# Nanobody substitutions against CcbP

CcbP is a calcium-binding protein from the cyanobacterium Anabaena. The site considered here is mostly helical, with a short loop, and mixes acidic side chains with aromatic and aliphatic ones.

Target sequence: MTRAEKDEEREERIEMRIIVDTYSPEEQAWGWCEYLDDTMDFPFEARCVTEQEESPLEEGETVRVVGMSPTDPTLSQMFVTIEWMDRTLGVPLEQLEPIEASSKTDQAIADWQYWLDR

Starting nanobody: AVQLQASGGGFVQPGGSLRLSCAASGFTENYPVSGWFRQAPGKEREFVSAIGLSFGRTYYADSVKGRFTISRDNSKNTVYLQMNSLRAEDTATYYCARSDAYSILYLQRPDADLVWGQGTQVTVSS

Computed backbone of the complex, before any changes:
């Protein structure tokens, strides 16, 4: 499958399944949250690849991602629940790179990154 | 393919209650949103309620808001419709459906492409 065919398939998945018939940013964000939760295979290991002020993670730290954190999804930020240093907390999914995750988990994260980069 | 079986219909007096069930079997993993519809004799099928299966977000037609509650039990692959304060105008054949879209609002489209269960009859009469 060519890159163009992969991007076309991704675009169709986003427009026809994830955000179809949504009329507000809030409904679009919930469509994404439903898709990410349904598609990613929790738990999975991930590495922090960027630091953010609302998160205590430092670049290079490894965490265990255990679910979506749906309390405040937006079109610019999705939160996941992680286990880290005997704590459970929400961090931005965009901070994380999956480590040897399933192909479905990789797809979901790539789809979300594609959306963010538009 | 996913297969849906609706049940729980019956005869009830006005003001009464019924609970409908919609059990899913077969290939269920690509159908993240479920809903209920109804059709009275001589009328078009109308939307009743929808639920997102992951987080339980719900949406209701105005005519049933406050009286009906949609819920799910993912361990049984089953969606429910609790119908309270039933009225004669609630008499209809009730159908459950599922969608491969992730938006619960999609089910309201007249041309939505849904997978349908067989209907169950609800009759509200004195």
């Amino acid at each position: 499958m060519t890159r163009a065919e992969k991007d076309e398939e991704r675009e169709e998945r986003i427009e026809m399944r994830i955000i179809v018939d949504t009329y507000s940013p809030e409904e679009q964000a919930w469509g994404w949250c439903e898709y990410l939760d349904d598609t990613m295979d929790f738990p999975f290991e991930a590495r922090c690849v960027t630091e953010q002020e609302e998160s205590p993670l430092e670049e290079g730290e490894t965490v265990r991602v255990v679910g979506m954190s749906p309390t405040d999804p937006t079109l610019s930020q999705m939160f996941v629940t992680i286990e880290w240093m005997d704590r459970t907390l929400g961090v931005p999914l965009e901070q994380l790179e999956p480590i040897e995750a399933s192909s479905k988990t990789d797809q979901a994260i790539a789809d979300w990154q594609y959306w963010l980069d538009r | 393919a996913v297969q849906l079986q609706a049940s729980g219909g019956g005869f009830v007096q006005p003001g009464g209650s019924l609970r409908l069930s919609c059990a899913a079997s077969g290939f269920t993993e690509n159908y993240p949103v479920s809903g209920w519809f109804r059709q009275a004799p001589g009328k078009e099928r109308e939307f009743v309620s929808a639920i997102g299966l992951s987080f339980g977000r719900t949406y209701y037609a105005d005519s049933v808001k406050g009286r009906f509650t949609i819920s799910r039990d993912n361990s049984k692959n089953t969606v429910y419709l609790q119908m309270n304060s039933l009225r004669a105008e609630d008499t209809a054949t009730y159908y459950c459906a599922r969608s491969d879209a992730y938006s619960i609002l999609y089910l309201q489209r007249p041309d939505a492409d849904l997978v349908w269960g067989q209907g169950t009859q609800v009759t509200v009469s004195s």

All structures and binding effects below are computed, and none comes from experiment. Residues are numbered sequentially along each chain, not by an antibody scheme. Each round makes substitutions in the parent, the best binder so far.

## Round 1: G52S

G52, in the binder's CDR2 loop, only grazes target E34. Does G52S help or harm binding?

Result: It is predicted to help, and the variant becomes the parent. S52 hydrogen-bonds to E34, so the added hydroxyl probably supplies a partner for that carboxylate. Elsewhere, binder N30 gains a backbone hydrogen bond to target R17, while binder S54 loses its backbone bond to E34 and binder S103 leaves target V20.

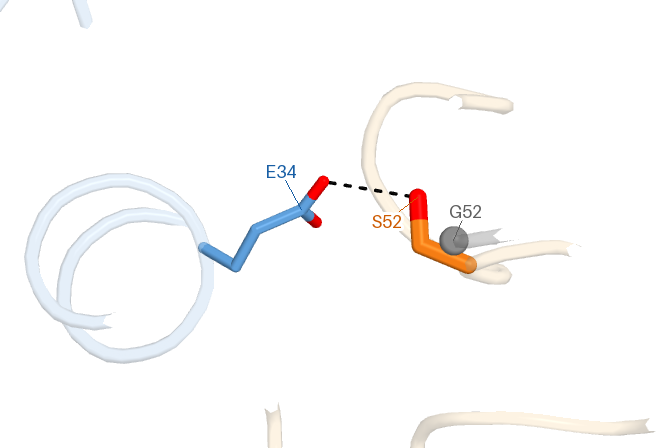
G52S beside target E34, with the old residue in gray, the new in orange and the target in blue. Throughout, dashed lines are the polar contacts of just the one model drawn; the text follows the consensus of the predictions, so the two can differ.

## Round 2: R57K and R109S

R57 in CDR2 rests against target W30, and R109 in CDR3 forms a salt bridge with target D21. If we introduce R57K and R109S, should we expect improvement?

Result: No, expect a steep decline. No reliable bound arrangement emerges, and the parent stays. Lysine keeps the charge but lacks arginine's flat guanidinium group, and serine cannot form a salt bridge. Either loss could be responsible.

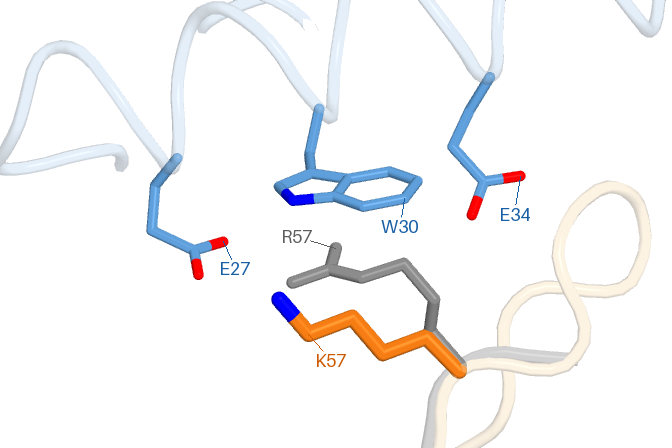
R57K with target E27, W30 and E34.

## Round 3: S54N and F55K

In CDR2, S54 hydrogen-bonds to target D37, while F55 covers target W30, C33, E34, D37, M68 and P70. Imagine the parent with S54N and F55K. How would its affinity compare?

Result: Predicted affinity is much lower, so neither substitution is kept. N54 and K55 hydrogen-bond to the target backbone at D38 and D37, respectively, but the ring's packing disappears, as do the bonds from binder S52 to target E34 and binder Y102 to target D38. The new polar contacts may be poor compensation, though the two substitutions cannot be separated.

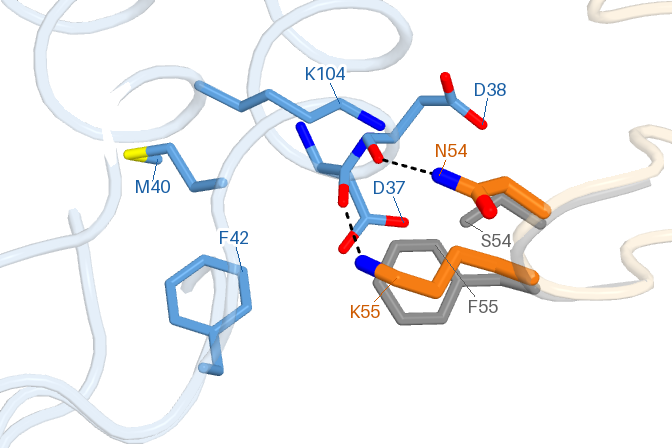
S54N and F55K with target D37, D38, M40, F42 and K104.

## Round 4: D100L and Y102I

In CDR3, D100 and Y102 both make backbone hydrogen bonds to target R17. Y102 also nestles among target R17, I18, E34, Y35 and D38, hydrogen-bonding to D38. Does the D100L and Y102I variant enhance binding?

Result: No, predicted binding falls sharply, leaving the complex uncertain and the parent in place. Isoleucine has neither tyrosine's ring nor its hydroxyl, a plausible cause, but D100L may contribute.

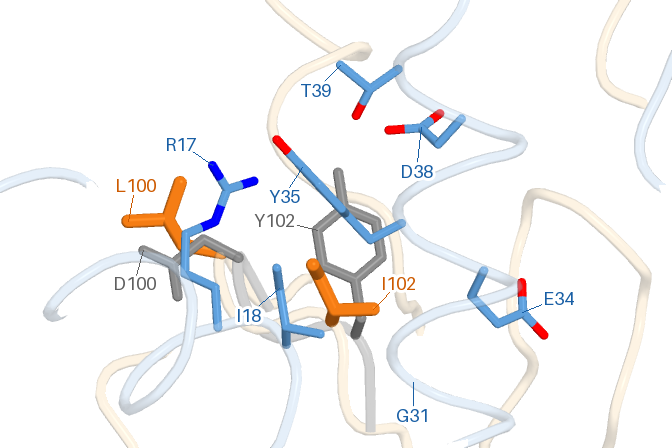
D100L and Y102I with target residues including R17, I18, E34, Y35 and D38.

## Round 5: N30H

N30 in CDR1 makes a backbone hydrogen bond to target R17. Is it true that N30H would leave binding unaffected?

Result: Yes, predicted binding is essentially unaffected, and the parent is retained. H30 has no steady target contact, and binder F55 loses its backbone bond to target E34. Binder S103 gains a bond to the backbone of target V20, which may offset these losses.

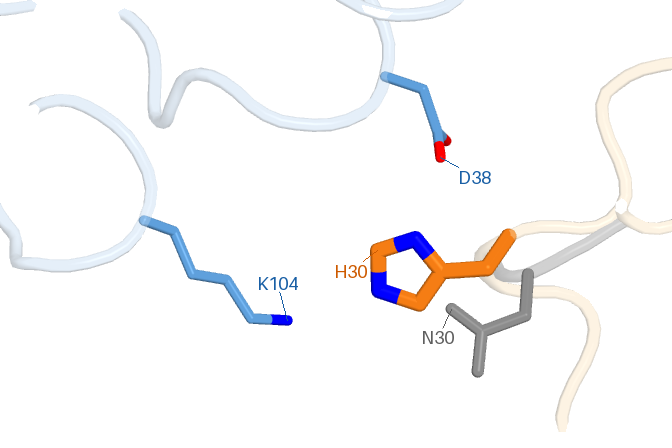
N30H with target D38 and K104.

## Round 6: F55L

The ring of F55 in CDR2 spans target W30, C33, E34 and D37 and reaches M68 and P70. What would you expect F55L to do to binding strength?

Result: Strengthen it, according to the prediction, and this variant becomes the parent. L55 gives up M68 and P70 but keeps the other contacts, while binder S54 gains packing and a hydrogen bond at target D38. The smaller hydrophobic side chain may let CDR2 settle better against the helix.

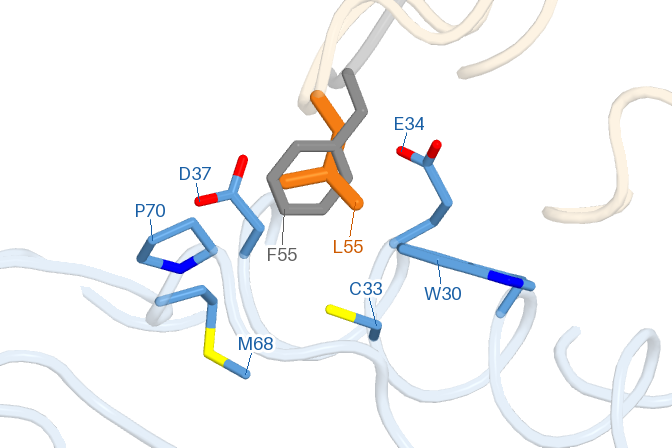
F55L with target W30, C33, E34, D37, M68 and P70.

## Round 7: S54R and A101E

S54 in CDR2 hydrogen-bonds to target D37 and the backbone of D38. A101 in CDR3 lightly brushes target R17 and V20. Do S54R and A101E help or harm?

Result: They greatly harm predicted binding and are dropped. R54 forms a salt bridge with D37, but E101 finds no stable partner and the binder shifts. Its I104 now meets target E34, while its N30, S52 and L55 lose hydrogen bonds. One or both larger, charged side chains probably fit the original arrangement poorly.

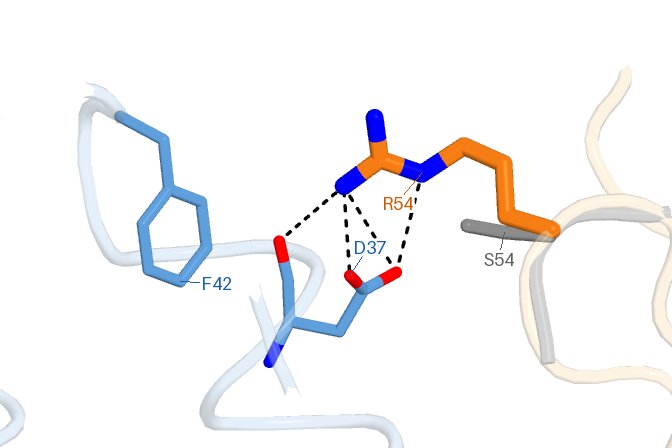
S54R with target D37 and F42.

## Round 8: Y106D

Y106 in CDR3 lies against target D21. If we introduce Y106D, should the binder improve?

Result: No, expect a large decline. The variant cannot be placed reliably on the target, so Y106 stays. Aspartate removes the aromatic surface and puts negative charge near D21, probably replacing packing with repulsion.

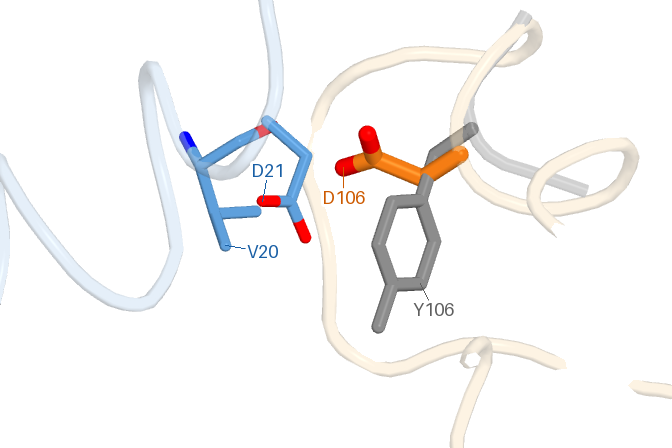
Y106D with target V20 and D21.

## Round 9: D100P and L105R

In CDR3, D100 bonds through its backbone to target R17, and L105 touches target E27. How would the affinity of a version with D100P and L105R compare with the parent's?

Result: Predicted affinity is higher, and both substitutions carry forward. R105 forms a salt bridge with E27, lies against target D21 and Y23, and hydrogen-bonds to the D21 backbone. P100 keeps the bond to R17. Binder A101 gains packing against R17 and binder S103 a bond to target V20, while binder Y106 leaves D21. Arginine plausibly suits this acidic patch and proline may stiffen the loop, but neither is tested alone.

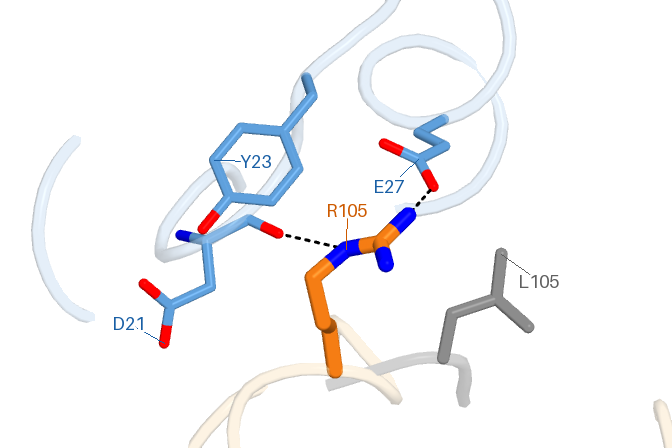
L105R with target D21, Y23 and E27.

## Round 10: E29R and N30Q

In CDR1, E29 forms a salt bridge with target K104, and N30 bonds to target R17. Does the E29R and N30Q variant enhance binding?

Result: No, it greatly reduces predicted binding and yields no dependable complex, so the parent stands. Reversing the charge opposite K104 could turn attraction into repulsion, although N30Q may share the blame.

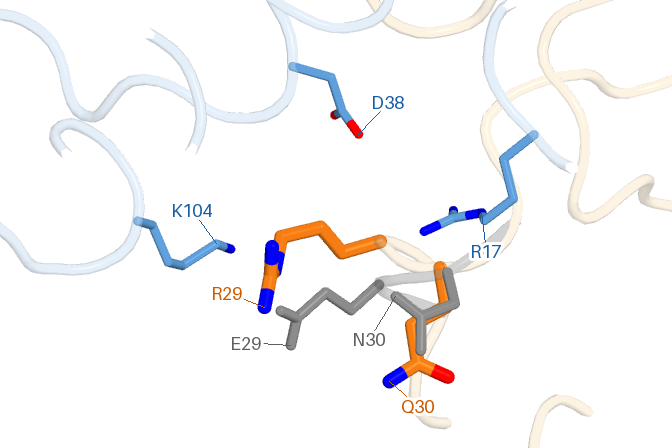
E29R and N30Q with target R17, D38 and K104.

## Round 11: L55P

L55 in CDR2 sits against target W30, C33, E34 and D37, with a backbone hydrogen bond to E34. Would L55P leave binding unaffected?

Result: No, predicted binding drops steeply, and L55 is kept. P55 touches only E34. Binder S54 loses its bond to target D38, and binder Y102 loses contact with target I18. Proline lacks a backbone NH and restricts loop shape, which likely explains the lost bond to E34 and the reduced packing.

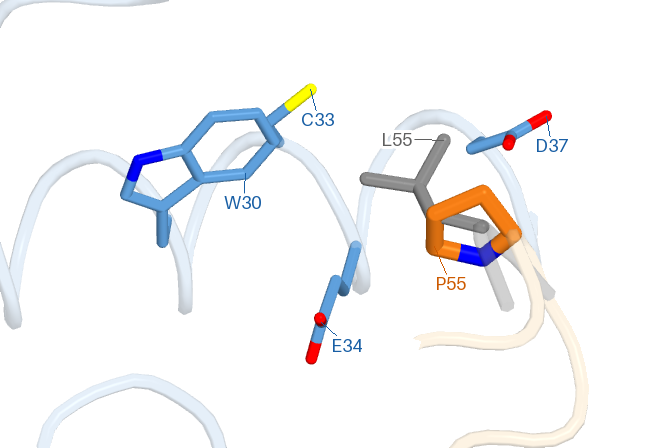
L55P with target W30, C33, E34 and D37.

## Round 12: R57W and S103W

R57 in CDR2 leans on target W30. S103 in CDR3 touches target V20 and hydrogen-bonds to its backbone. What would you expect from R57W with S103W?

Result: Much weaker predicted binding, with no trustworthy placement, so both are set aside. Tryptophan removes the charge at position 57 and replaces a small hydroxyl with a bulky ring at 103. Either could disrupt the fit.

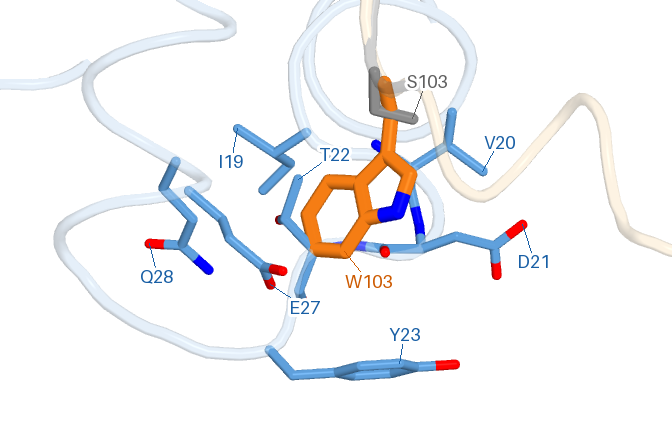
S103W with target residues including V20, D21, T22, Y23 and E27.

## Round 13: P100D and R109N

In CDR3, P100 makes a backbone bond to target R17, and R109 pairs with the charge of target D21. Do P100D and R109N help or harm?

Result: They harm predicted binding severely, and the parent remains. D100 keeps the backbone bond, while N109 touches D21 without a salt bridge. Binder R105 and Y106 gain packing, but binder N30 and S54 lose contacts. Both substitutions make the binder more negative against an acidic site, and losing proline may also loosen the loop.

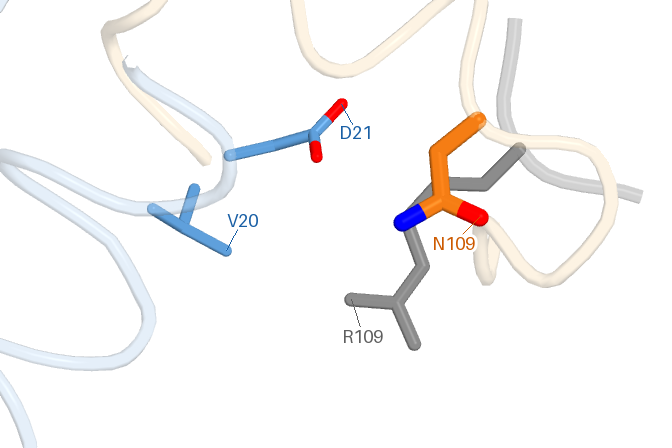
R109N with target V20 and D21.

## Round 14: R57F

R57 in CDR2 contacts the ring of target W30. If we introduce R57F alone, should we expect improvement?

Result: No, expect a major decline, with no well-defined binding position. R57 stays. Contact with W30 does not by itself explain this. Arginine's charge and shape may both matter near target E27, its salt-bridge partner in the starting design, which would also fit the lysine and tryptophan variants.

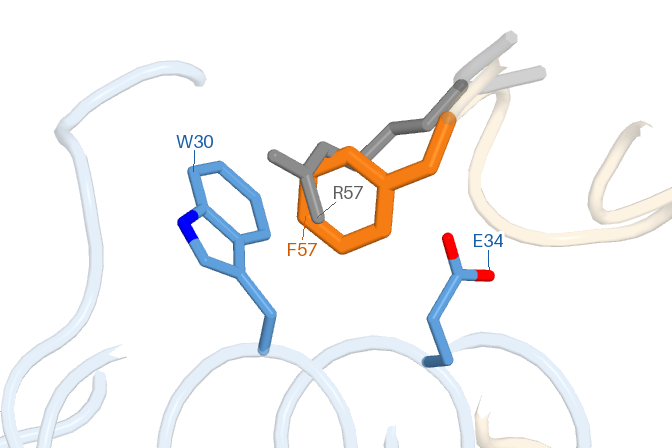
R57F with target W30 and E34.

## Round 15: R57F and R105G

Binder R57 meets target W30, while binder R105 engages target D21, Y23 and E27. How would affinity compare after R57F and R105G?

Result: Predicted affinity is far lower, the complex is unresolved, and the parent is kept. Glycine cannot make arginine's side-chain contacts, but R57F alone already causes a large decline, so the cost of R105G is unknown.

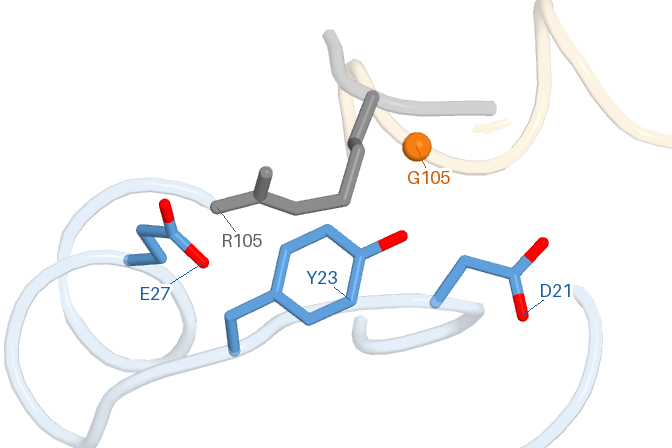
R105G with target D21, Y23 and E27.

## What CcbP wants from a binder

The best design comes from round 9 and carries G52S, F55L, D100P and L105R. It is predicted to bind far better than the start, with a confidently modelled interface.

Final nanobody: AVQLQASGGGFVQPGGSLRLSCAASGFTENYPVSGWFRQAPGKEREFVSAISLSLGRTYYADSVKGRFTISRDNSKNTVYLQMNSLRAEDTATYYCARSPAYSIRYLQRPDADLVWGQGTQVTVSS

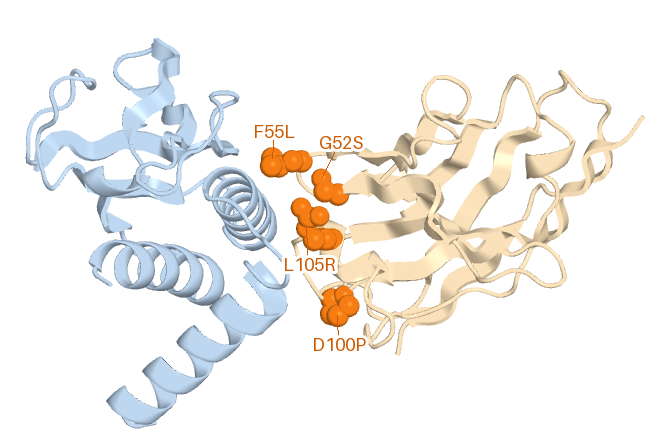
The final complex, with the target pale blue, the binder pale orange and side chains that differ from the start as orange spheres.

Along the target helix from W30 to D38, the predictions favor small hydrogen-bonding side chains at binder positions 52 and 54, leucine at 55, arginine at 57 and tyrosine at 102. Around target V20, D21 and E27, they favor a CDR3 with serine at 103, tyrosine at 106 and arginines at 105 and 109. Binder P100 beside target R17 and binder E29 opposite target K104 complete the pattern. The evidence is clearest at 52, 55, 57 and 106, where single substitutions change the outcome. The other preferences rest on paired changes.

The predictions argue against proline at 55, phenylalanine at 57 and aspartate at 106. More tentatively, they disfavor bulky replacements for the interface serines and the loss of salt bridges to target D21 and K104.